# Tuning a minibinder against a Bacteroidota plasmid stabilization protein

The target is a plasmid stabilization protein from Bacteroidota, or possibly one domain of it. Its site is mostly helical, with leucines and a tyrosine among many acidic side chains, plus a tryptophan on a strand.

Target sequence: MKEYRIFWSPLAEETYLKTLSRILERWTVKEAEDFDAKVESLIEKLKTHKRLCPPSDKQKNLRRCVIAPQTSLVYQINDNIIELIAFFDNRSEHQF

The starting binder, 82 residues long: MAEALGRLLVRLLRRFSPPLAGYDELVEEIIRAGETDADEEERLYDELIERVRRSAPSRSTRRFVEQYAPLVDHYKALRRRQ

In silico complex, binder last:
């Protein structure tokens, strides 16, 4: 089975940390743990299923995974690399 | 609760890995202190953040630290309540 390398872009790192901070401010450590576990599980699946999530409505070269009701991850596929682009709030204005 | 957040914080440091001399060694010191010496662990987190800030960090490194420091503050607060 082919495995793809995962690359975290600087924007993905920044937005992931912002999301965790927001969860900790509004919710509990348990919710932050649950969110992180969902992200980890998703990334593991992406390593072997590059097309796991559907193309983004706004940019067809990007794919969008809904991680939680309010949060999505956008990634793209470049050869053997899956590049994580950003985590974002589904309600906020965004180009993904 | 505090233990889980501590593990998350370390995982973030290992993935981030800025170009700073002695970074990996400092992360290992934080891990060891987290097992036995809460005061030393807190001091080491403060030292890590300060050293990154003093290193004239890139824009992305600076943004990481800006977001990471509040997570450390949450962790410290949880540790003190235990």
């Amino acid at each position: 089975m082919k495995e793809y390398r995962i690359f975290w872009s600087p924007l993905a790192e920044e937005t992931y940390l912002k999301t965790l901070s927001r969860i900790l401010e509004r919710w509990t450590v348990k919710e932050a743990e649950d969110f992180d576990a969902k992200v980890e599980s998703l990334i593991e699946k992406l390593k072997t299923h590059k097309r796991l999530c559907p193309p983004s409505d706004k940019q067809k070269n990007l794919r969008r995974c809904v991680i939680a009701p309010q949060t999505s991850l956008v990634y793209q596929i470049n050869d053997n690399i899956i590049e994580l682009i950003a985590f974002f709030d589904n309600r906020s204005e965004h180009q993904f | 609760m505090a233990e889980a957040l501590g593990r998350l914080l370390v995982r973030l440091l290992r993935r981030f890995s800025p170009p700073l001399a002695g970074y990996d060694e400092l992360v290992e010191e934080i891990i060891r202190a987290g097992e036995t010496d809460a005061d030393e662990e807190e001091r080491l987190y403060d030292e890590l953040i300060e050293r990154v800030r003093r290193s004239a960090p890139s824009r992305s490194t600076r943004r990481f630290v800006e977001q990471y420091a509040p997570l450390v503050d949450h962790y410290k607060a949880l540790r003190r309540r235990q």

All structures and outcomes here are computed, so experiments might show something different. Each mutant is compared with the parent sequence, the best design up to that point.

## Leucine 5 to lysine, leucine 8 to phenylalanine, arginine 11 to glutamate, leucine 12 to methionine

Suppose we introduce these mutations in binder helix 1. What happens to binding?

Result: Predicted binding decreases sharply.

In the parent, the leucines rest against target Tyr16, Leu17, Leu20, Val29 and Asp36, while binder Arg11 forms salt bridges with target Asp36 and Glu40. The mutant cannot be placed reliably. Charge repulsion and disturbed packing are plausible causes, but cannot be separated.

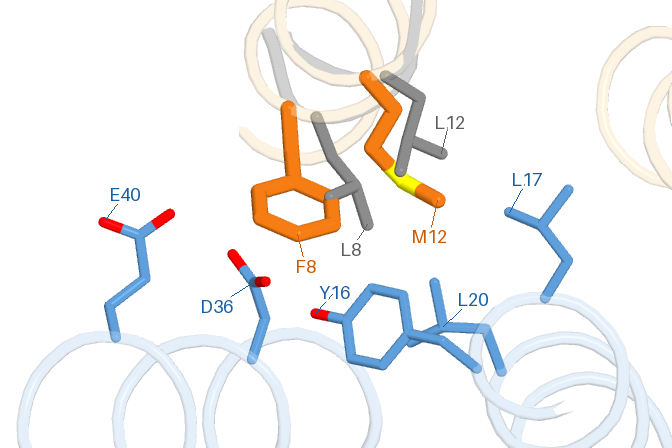
Leucine 8 to phenylalanine and leucine 12 to methionine, overlaid on the parent's pose near target Tyr16, Leu17, Leu20 and Asp36, with old side chains gray, new ones orange and target residues blue. Each close-up shows one of several predicted models, with close polar atoms joined by dashes; the text follows the consensus of the predictions, so the two can differ.

## Histidine 74 to leucine

Would ordering this mutant give you a better binder?

Result: No, a worse binder is predicted.

Either side chain, on binder helix 4, lies against target Leu24, but binder Arg63 loses its packing against target Glu14. Histidine's polar ring may suit this edge of the site, beside target Glu25, better than leucine does.

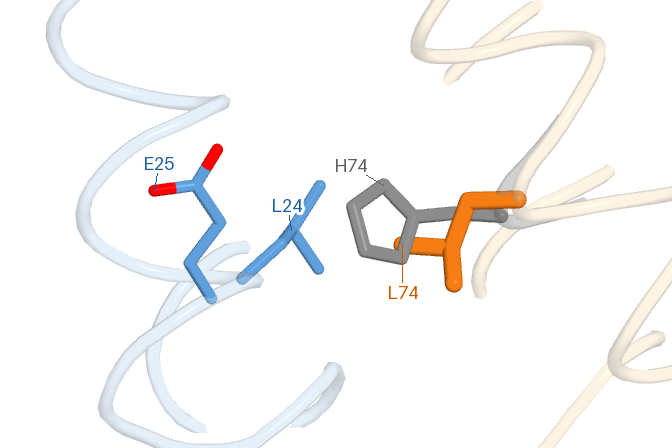
Histidine 74 to leucine, with target Leu24 and Glu25.

## Methionine 1 to leucine, arginine 15 to asparagine, glutamine 67 to tryptophan, leucine 71 to glutamate

Would the binder bind better or worse after these mutations?

Result: Far worse, by prediction.

No dependable complex emerges. In the parent, Met1 grazes target Val29, Arg15 meets target Trp8 and Glu13, Gln67 lies along target Leu17 and Lys18, and Leu71 covers target Leu20 and Ser21. Burying glutamate there could be costly, though its effect is not isolated.

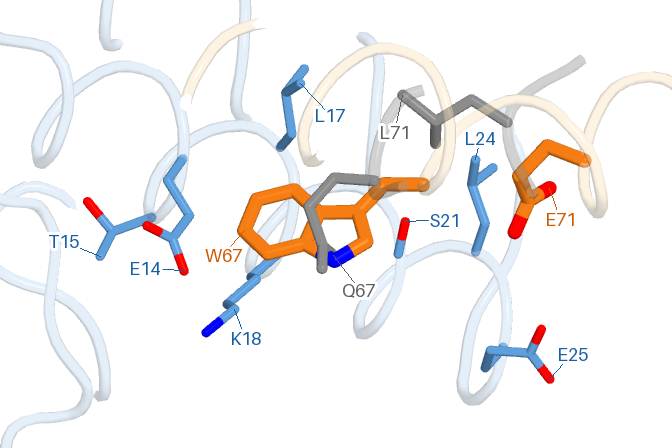
Glutamine 67 to tryptophan and leucine 71 to glutamate, overlaid on the parent's pose near target Leu17, Lys18 and Ser21.

## Glutamate 41 to phenylalanine

Does this mutation weaken or strengthen the association with the target?

Result: It greatly strengthens the modelled association, and the mutant becomes the parent sequence.

Position 41, in binder helix 3, has no lasting target contact before or after. Elsewhere, binder Met1 settles against target Val29, and binder Arg63 loses packing with target Glu14. These shifts do not explain so large a gain; an effect on the binder's own fold is possible.

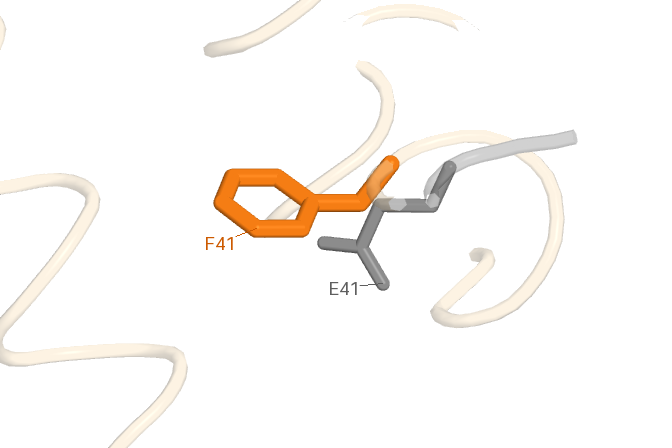
Glutamate 41 to phenylalanine, with no target residue close enough to draw.

## Leucine 8 to tyrosine

Is this mutation positive, negative or null for affinity?

Result: Strongly negative, the prediction says.

Binder Leu8 sits against target Asp36, whereas the mutant finds no convincing placement. Tyrosine's larger ring and hydroxyl probably fit poorly where helix 1 meets the target.

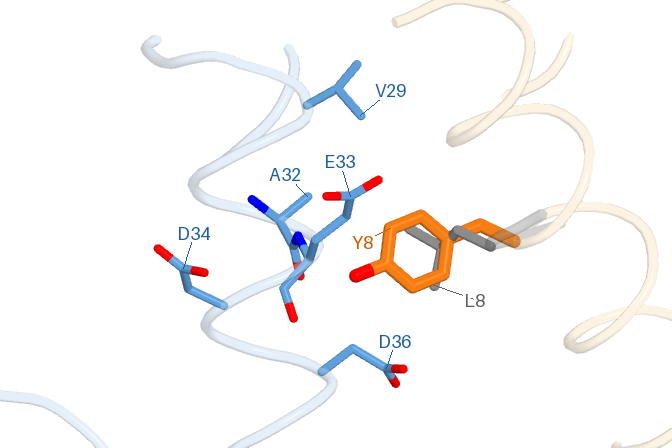
Leucine 8 to tyrosine, with target Val29, Ala32, Glu33 and Asp36.

## Phenylalanine 16 to proline, glutamine 67 to arginine, proline 70 to arginine

What happens to binding if we introduce these together?

Result: Computed binding decreases greatly.

Binder Phe16 nestles among target Trp8, Glu13, Tyr16 and Leu17, while proline only brushes that glutamate and may distort helix 1. Binder Arg67 gains a salt bridge to target Glu14 but approaches the target's positive Lys18. Binder position 70 stays marginal. Losing the aromatic packing is a likely, unproven cause.

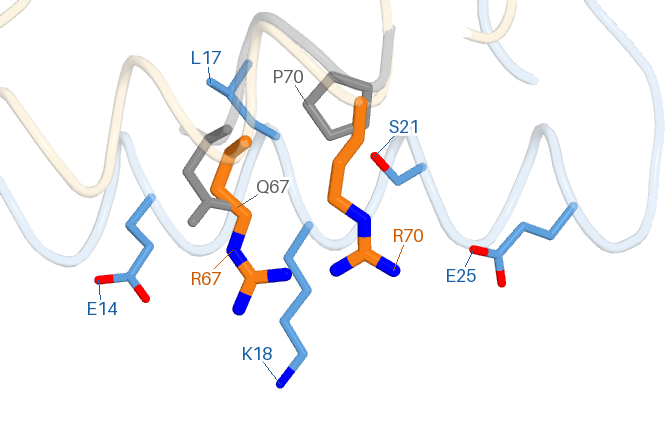
Glutamine 67 to arginine and proline 70 to arginine, with target Glu14, Leu17, Lys18 and Ser21.

## Proline 19 to arginine

Would this mutant be a better binder than the parent?

Result: No, a roughly equivalent binder is expected, and the parent stays.

Proline hardly reaches target Glu13. Arginine forms a salt bridge with it and a hydrogen bond to the backbone of target Trp8. Meanwhile, binder Phe16 loses target Leu17. Attractive new contacts need not produce a net gain.

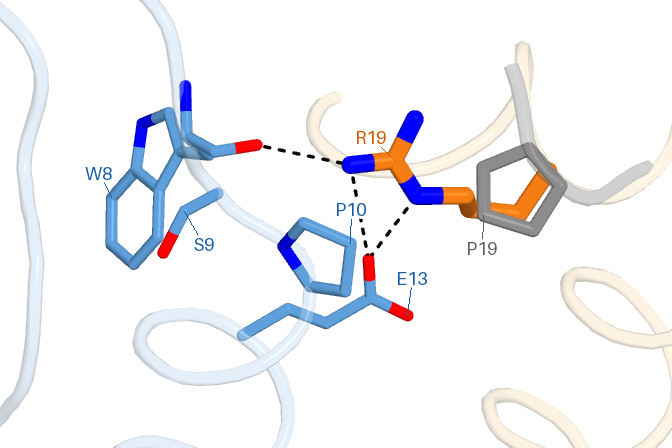
Proline 19 to arginine, with target Trp8, Pro10 and Glu13.

## Leucine 5 to tryptophan, arginine 15 to valine, arginine 63 to lysine, phenylalanine 64 to histidine

Is binding better or worse after this set?

Result: Much worse, as modelled.

The mutant has no trustworthy docked position. In the parent, Leu5 covers target Leu24 and Val29, Arg15 engages target Trp8, Tyr16 and Asp36, and Phe64 meets target Leu17, while Arg63 is peripheral. Disturbing both binding helices probably removes too much support.

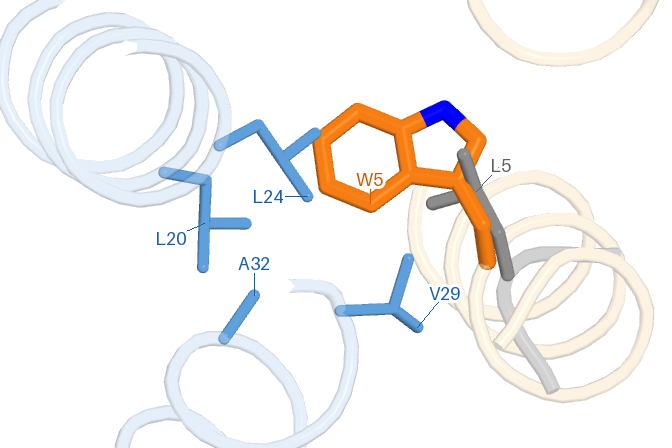
Leucine 5 to tryptophan, overlaid on the parent's pose near target Leu20, Leu24, Val29 and Ala32.

## Aspartate 24 to serine

Does this mutation weaken or strengthen the association?

Result: It is predicted to do neither, and is not kept.

Neither side chain, on binder helix 2, holds a target contact. Binder Arg7 loses its salt bridge to target Glu33, suggesting that this pairing is dispensable.

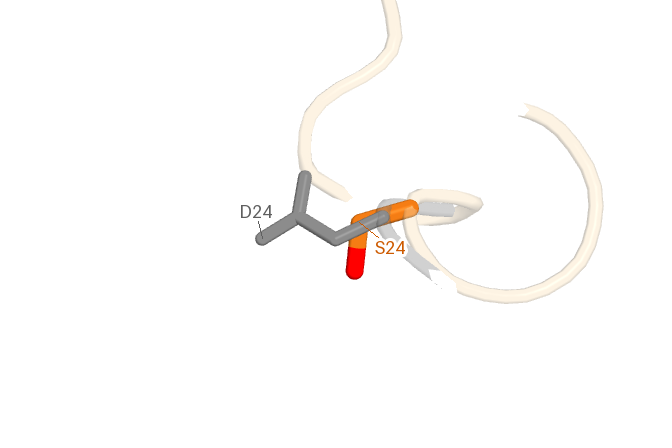
Aspartate 24 to serine, with no target residue within drawing range.

## Arginine 15 to tyrosine

How would you rate this for affinity: positive, negative or null?

Result: Negative, in the computed complex.

Tyrosine keeps the contact with target Trp8 and reaches target Ile43, but gives up arginine's hydrogen bond to target Tyr16 and salt bridge to target Asp36. Packing alone apparently cannot replace those polar interactions.

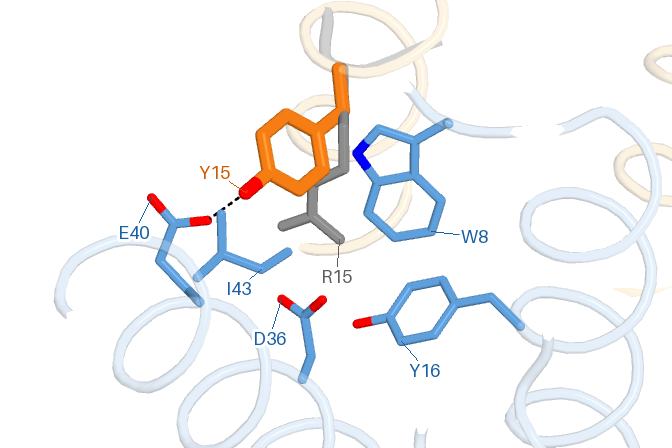
Arginine 15 to tyrosine, with target Trp8, Tyr16, Asp36 and Ile43.

## Alanine 4 to aspartate, leucine 8 to lysine, arginine 11 to methionine, arginine 15 to leucine

Say we make these helix 1 mutations. What happens to binding?

Result: Predicted binding drops steeply.

In the parent, Ala4 touches target Glu33, Leu8 leans on target Asp36, and both arginines pair with that aspartate. The mutant's placement is unresolved. Removing the arginines and adding an acid plausibly mismatches this negative surface, and losing the leucine may contribute.

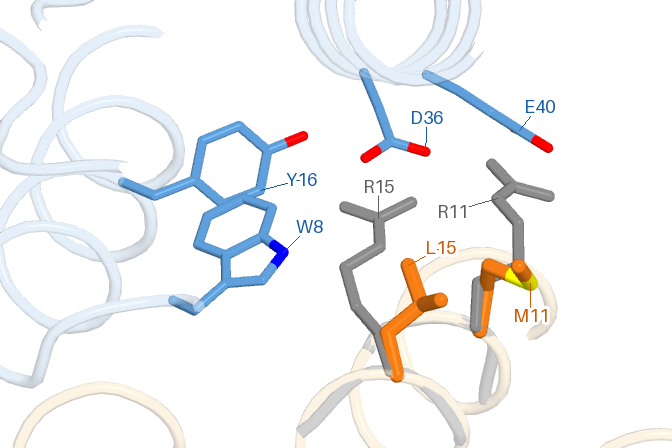
Arginine 15 to leucine and arginine 11 to methionine, overlaid on the parent's pose near target Trp8, Tyr16, Asp36 and Glu40.

## Proline 18 to alanine, proline 19 to glutamate, proline 70 to lysine, arginine 80 to alanine

Would ordering this combination give you a better binder?

Result: Yes, a better binder is predicted, and all four mutations carry forward.

Binder positions 18 and 80 make no steady target contact, Lys70 only skims target Ser21, and Glu19 lies against the like-charged target Glu13. Elsewhere, binder Leu8, Ser60 and Leu71 gain packing with target Ala32, Pro10 and Leu17, respectively, while some other contacts lapse. Replacing helical prolines may steady the binder, though no single mutation can be credited.

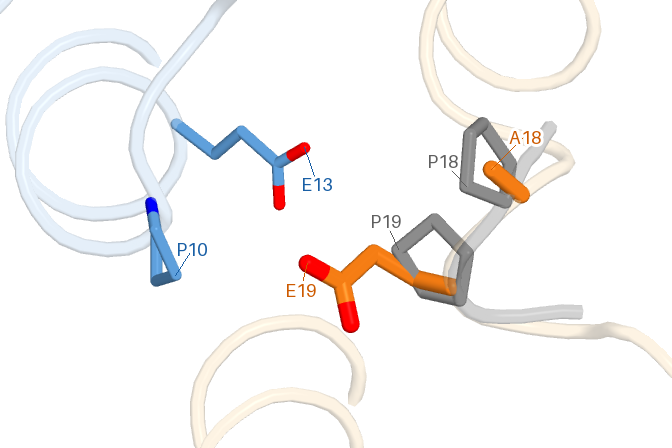
Proline 19 to glutamate and proline 18 to alanine, with target Pro10 and Glu13.

## Methionine 1 to aspartate, glutamate 19 to arginine, tyrosine 45 to asparagine

Would the binder bind better or worse with these?

Result: Better, by prediction, making this the parent sequence.

Binder Arg19 replaces a like-charge encounter with a salt bridge to target Glu13 and also rests on target Pro10. Binder position 1 remains marginal, and 45 stays off the interface. Binder Phe64 now reaches target Glu13, and binder His74 reaches target Glu25. Relieving repulsion may help, but the mutations come together, and arginine alone was no better than proline.

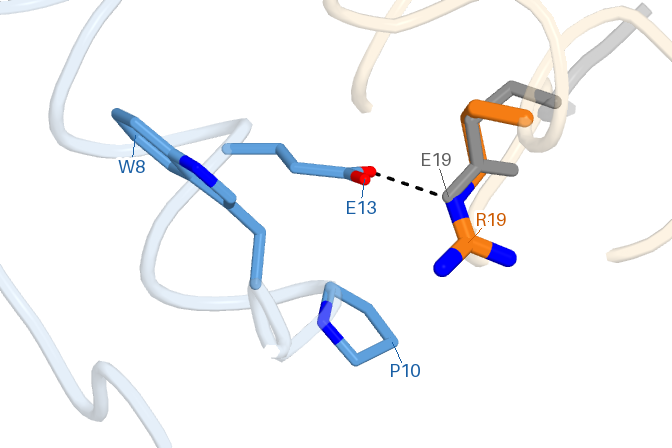
Glutamate 19 to arginine, with target Trp8, Pro10 and Glu13.

## Arginine 7 to glutamate, alanine 21 to glycine, aspartate 24 to serine, arginine 59 to glutamate

Does this set weaken or strengthen the association?

Result: Neither, as modelled, so the parent stands.

Binder Arg7 scarcely touches target Glu33, and glutamate puts a like charge nearby without evident cost, perhaps because water screens it. The other positions have no persistent target contacts.

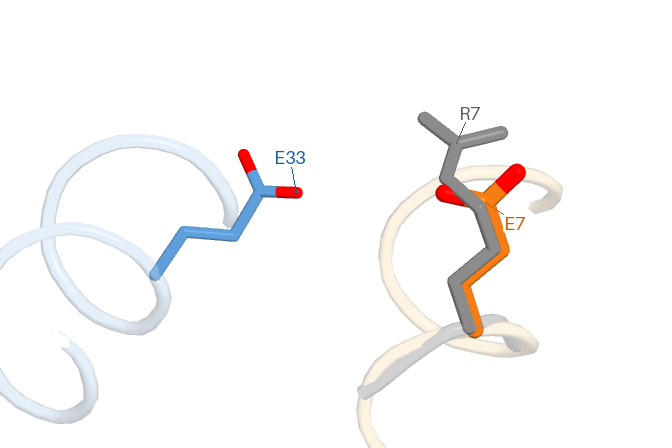
Arginine 7 to glutamate, with target Glu33.

## Aspartate 1 to lysine, alanine 4 to valine, histidine 74 to tyrosine

Are these positive, negative or null for affinity?

Result: Most likely null, by prediction, and none is kept.

Binder position 1 stays peripheral, Val4 sits more closely against target Val29 and Glu33, and Tyr74 retains contact with target Leu24 while hydrogen bonding to its backbone. Binder Arg63 loses its salt bridge to target Glu14, possibly offsetting those gains.

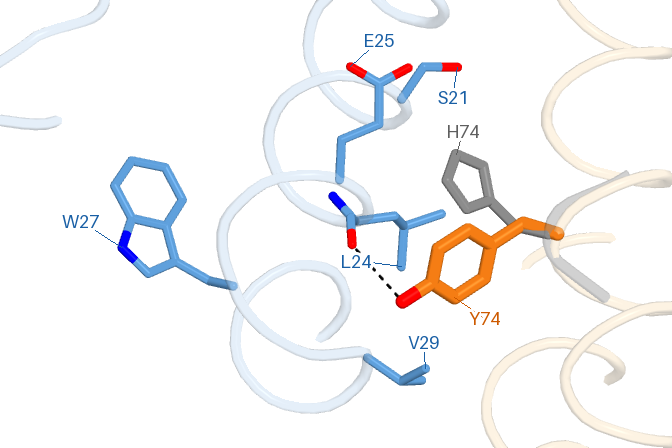
Histidine 74 to tyrosine, with target Ser21, Leu24 and Glu25.

## Glutamate 42 to glutamine

If we introduce this mutation, what happens to binding?

Result: Predicted binding stays put, and so does the parent.

Neither residue, on binder helix 3, engages the target, so this charge seems unimportant.

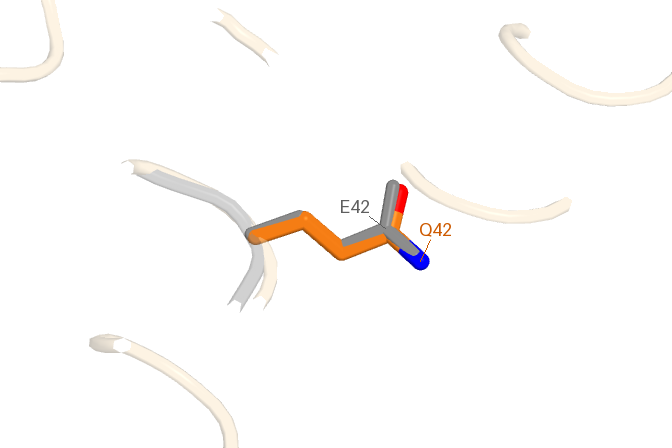
Glutamate 42 to glutamine, with no target residue near enough to show.

## Arginine 19 to asparagine, arginine 63 to alanine, leucine 71 to phenylalanine

Would this mutant give you a better binder than you have now?

Result: No, a worse binder is expected.

Binder Asn19 offers target Glu13 a hydrogen bond instead of a salt bridge, and binder Ala63 loses target Glu14. Binder Phe71 extends to target Leu24, but binder Leu12, Ser60 and Phe64 each lose some packing. Either the missing charges or the bulkier ring could be responsible.

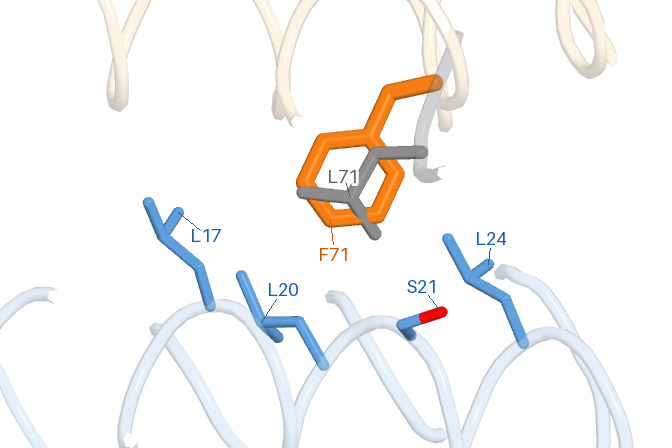
Leucine 71 to phenylalanine, with target Leu17, Leu20, Ser21 and Leu24.

## What this target wants from a binder

The best design overall: DAEALGRLLVRLLRRFSARLAGYDELVEEIIRAGETDADEFERLNDELIERVRRSAPSRSTRRFVEQYAKLVDHYKALRARQ

It carries methionine 1 to aspartate, proline 18 to alanine, proline 19 to arginine, glutamate 41 to phenylalanine, tyrosine 45 to asparagine, proline 70 to lysine and arginine 80 to alanine. Its interface is confidently modelled, and it is predicted to bind far better than the starting design.

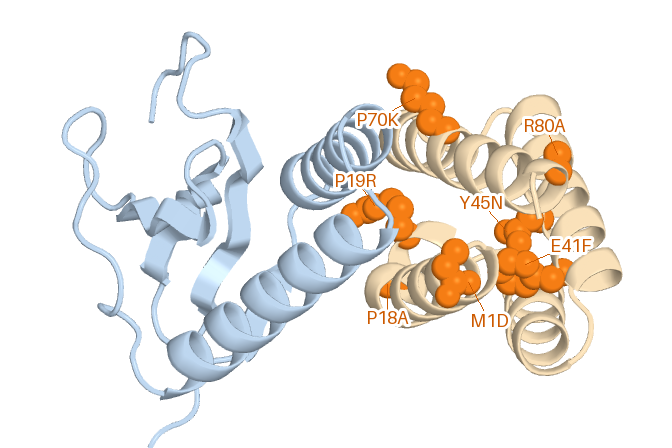
The final complex, with the target pale blue, the binder pale orange and side chains that differ from the start as orange spheres.

The predictions favor a hydrophobic face on binder helices 1 and 4. Leucines at 5, 8, 12 and 71 and phenylalanines at 16 and 64 cover target Trp8, Tyr16, Leu17, Leu20, Leu24, Val29 and Ala32. Around them, binder Arg11, Arg15, Arg19 and Arg63 pair with the target's acids: Glu13, Glu14, Asp36 and Glu40. Single mutations support binder Leu8 over tyrosine, Arg15 over tyrosine and His74 over leucine; the other interface preferences rest on contacts and grouped mutations.

Away from the main contacts, the predictions favor binder Phe41 and, less certainly, fewer helical prolines. They argue against a bulky ring at binder position 8, proline at 16, charges in the hydrophobic face, and stripping the arginines that meet the target's acidic side chains.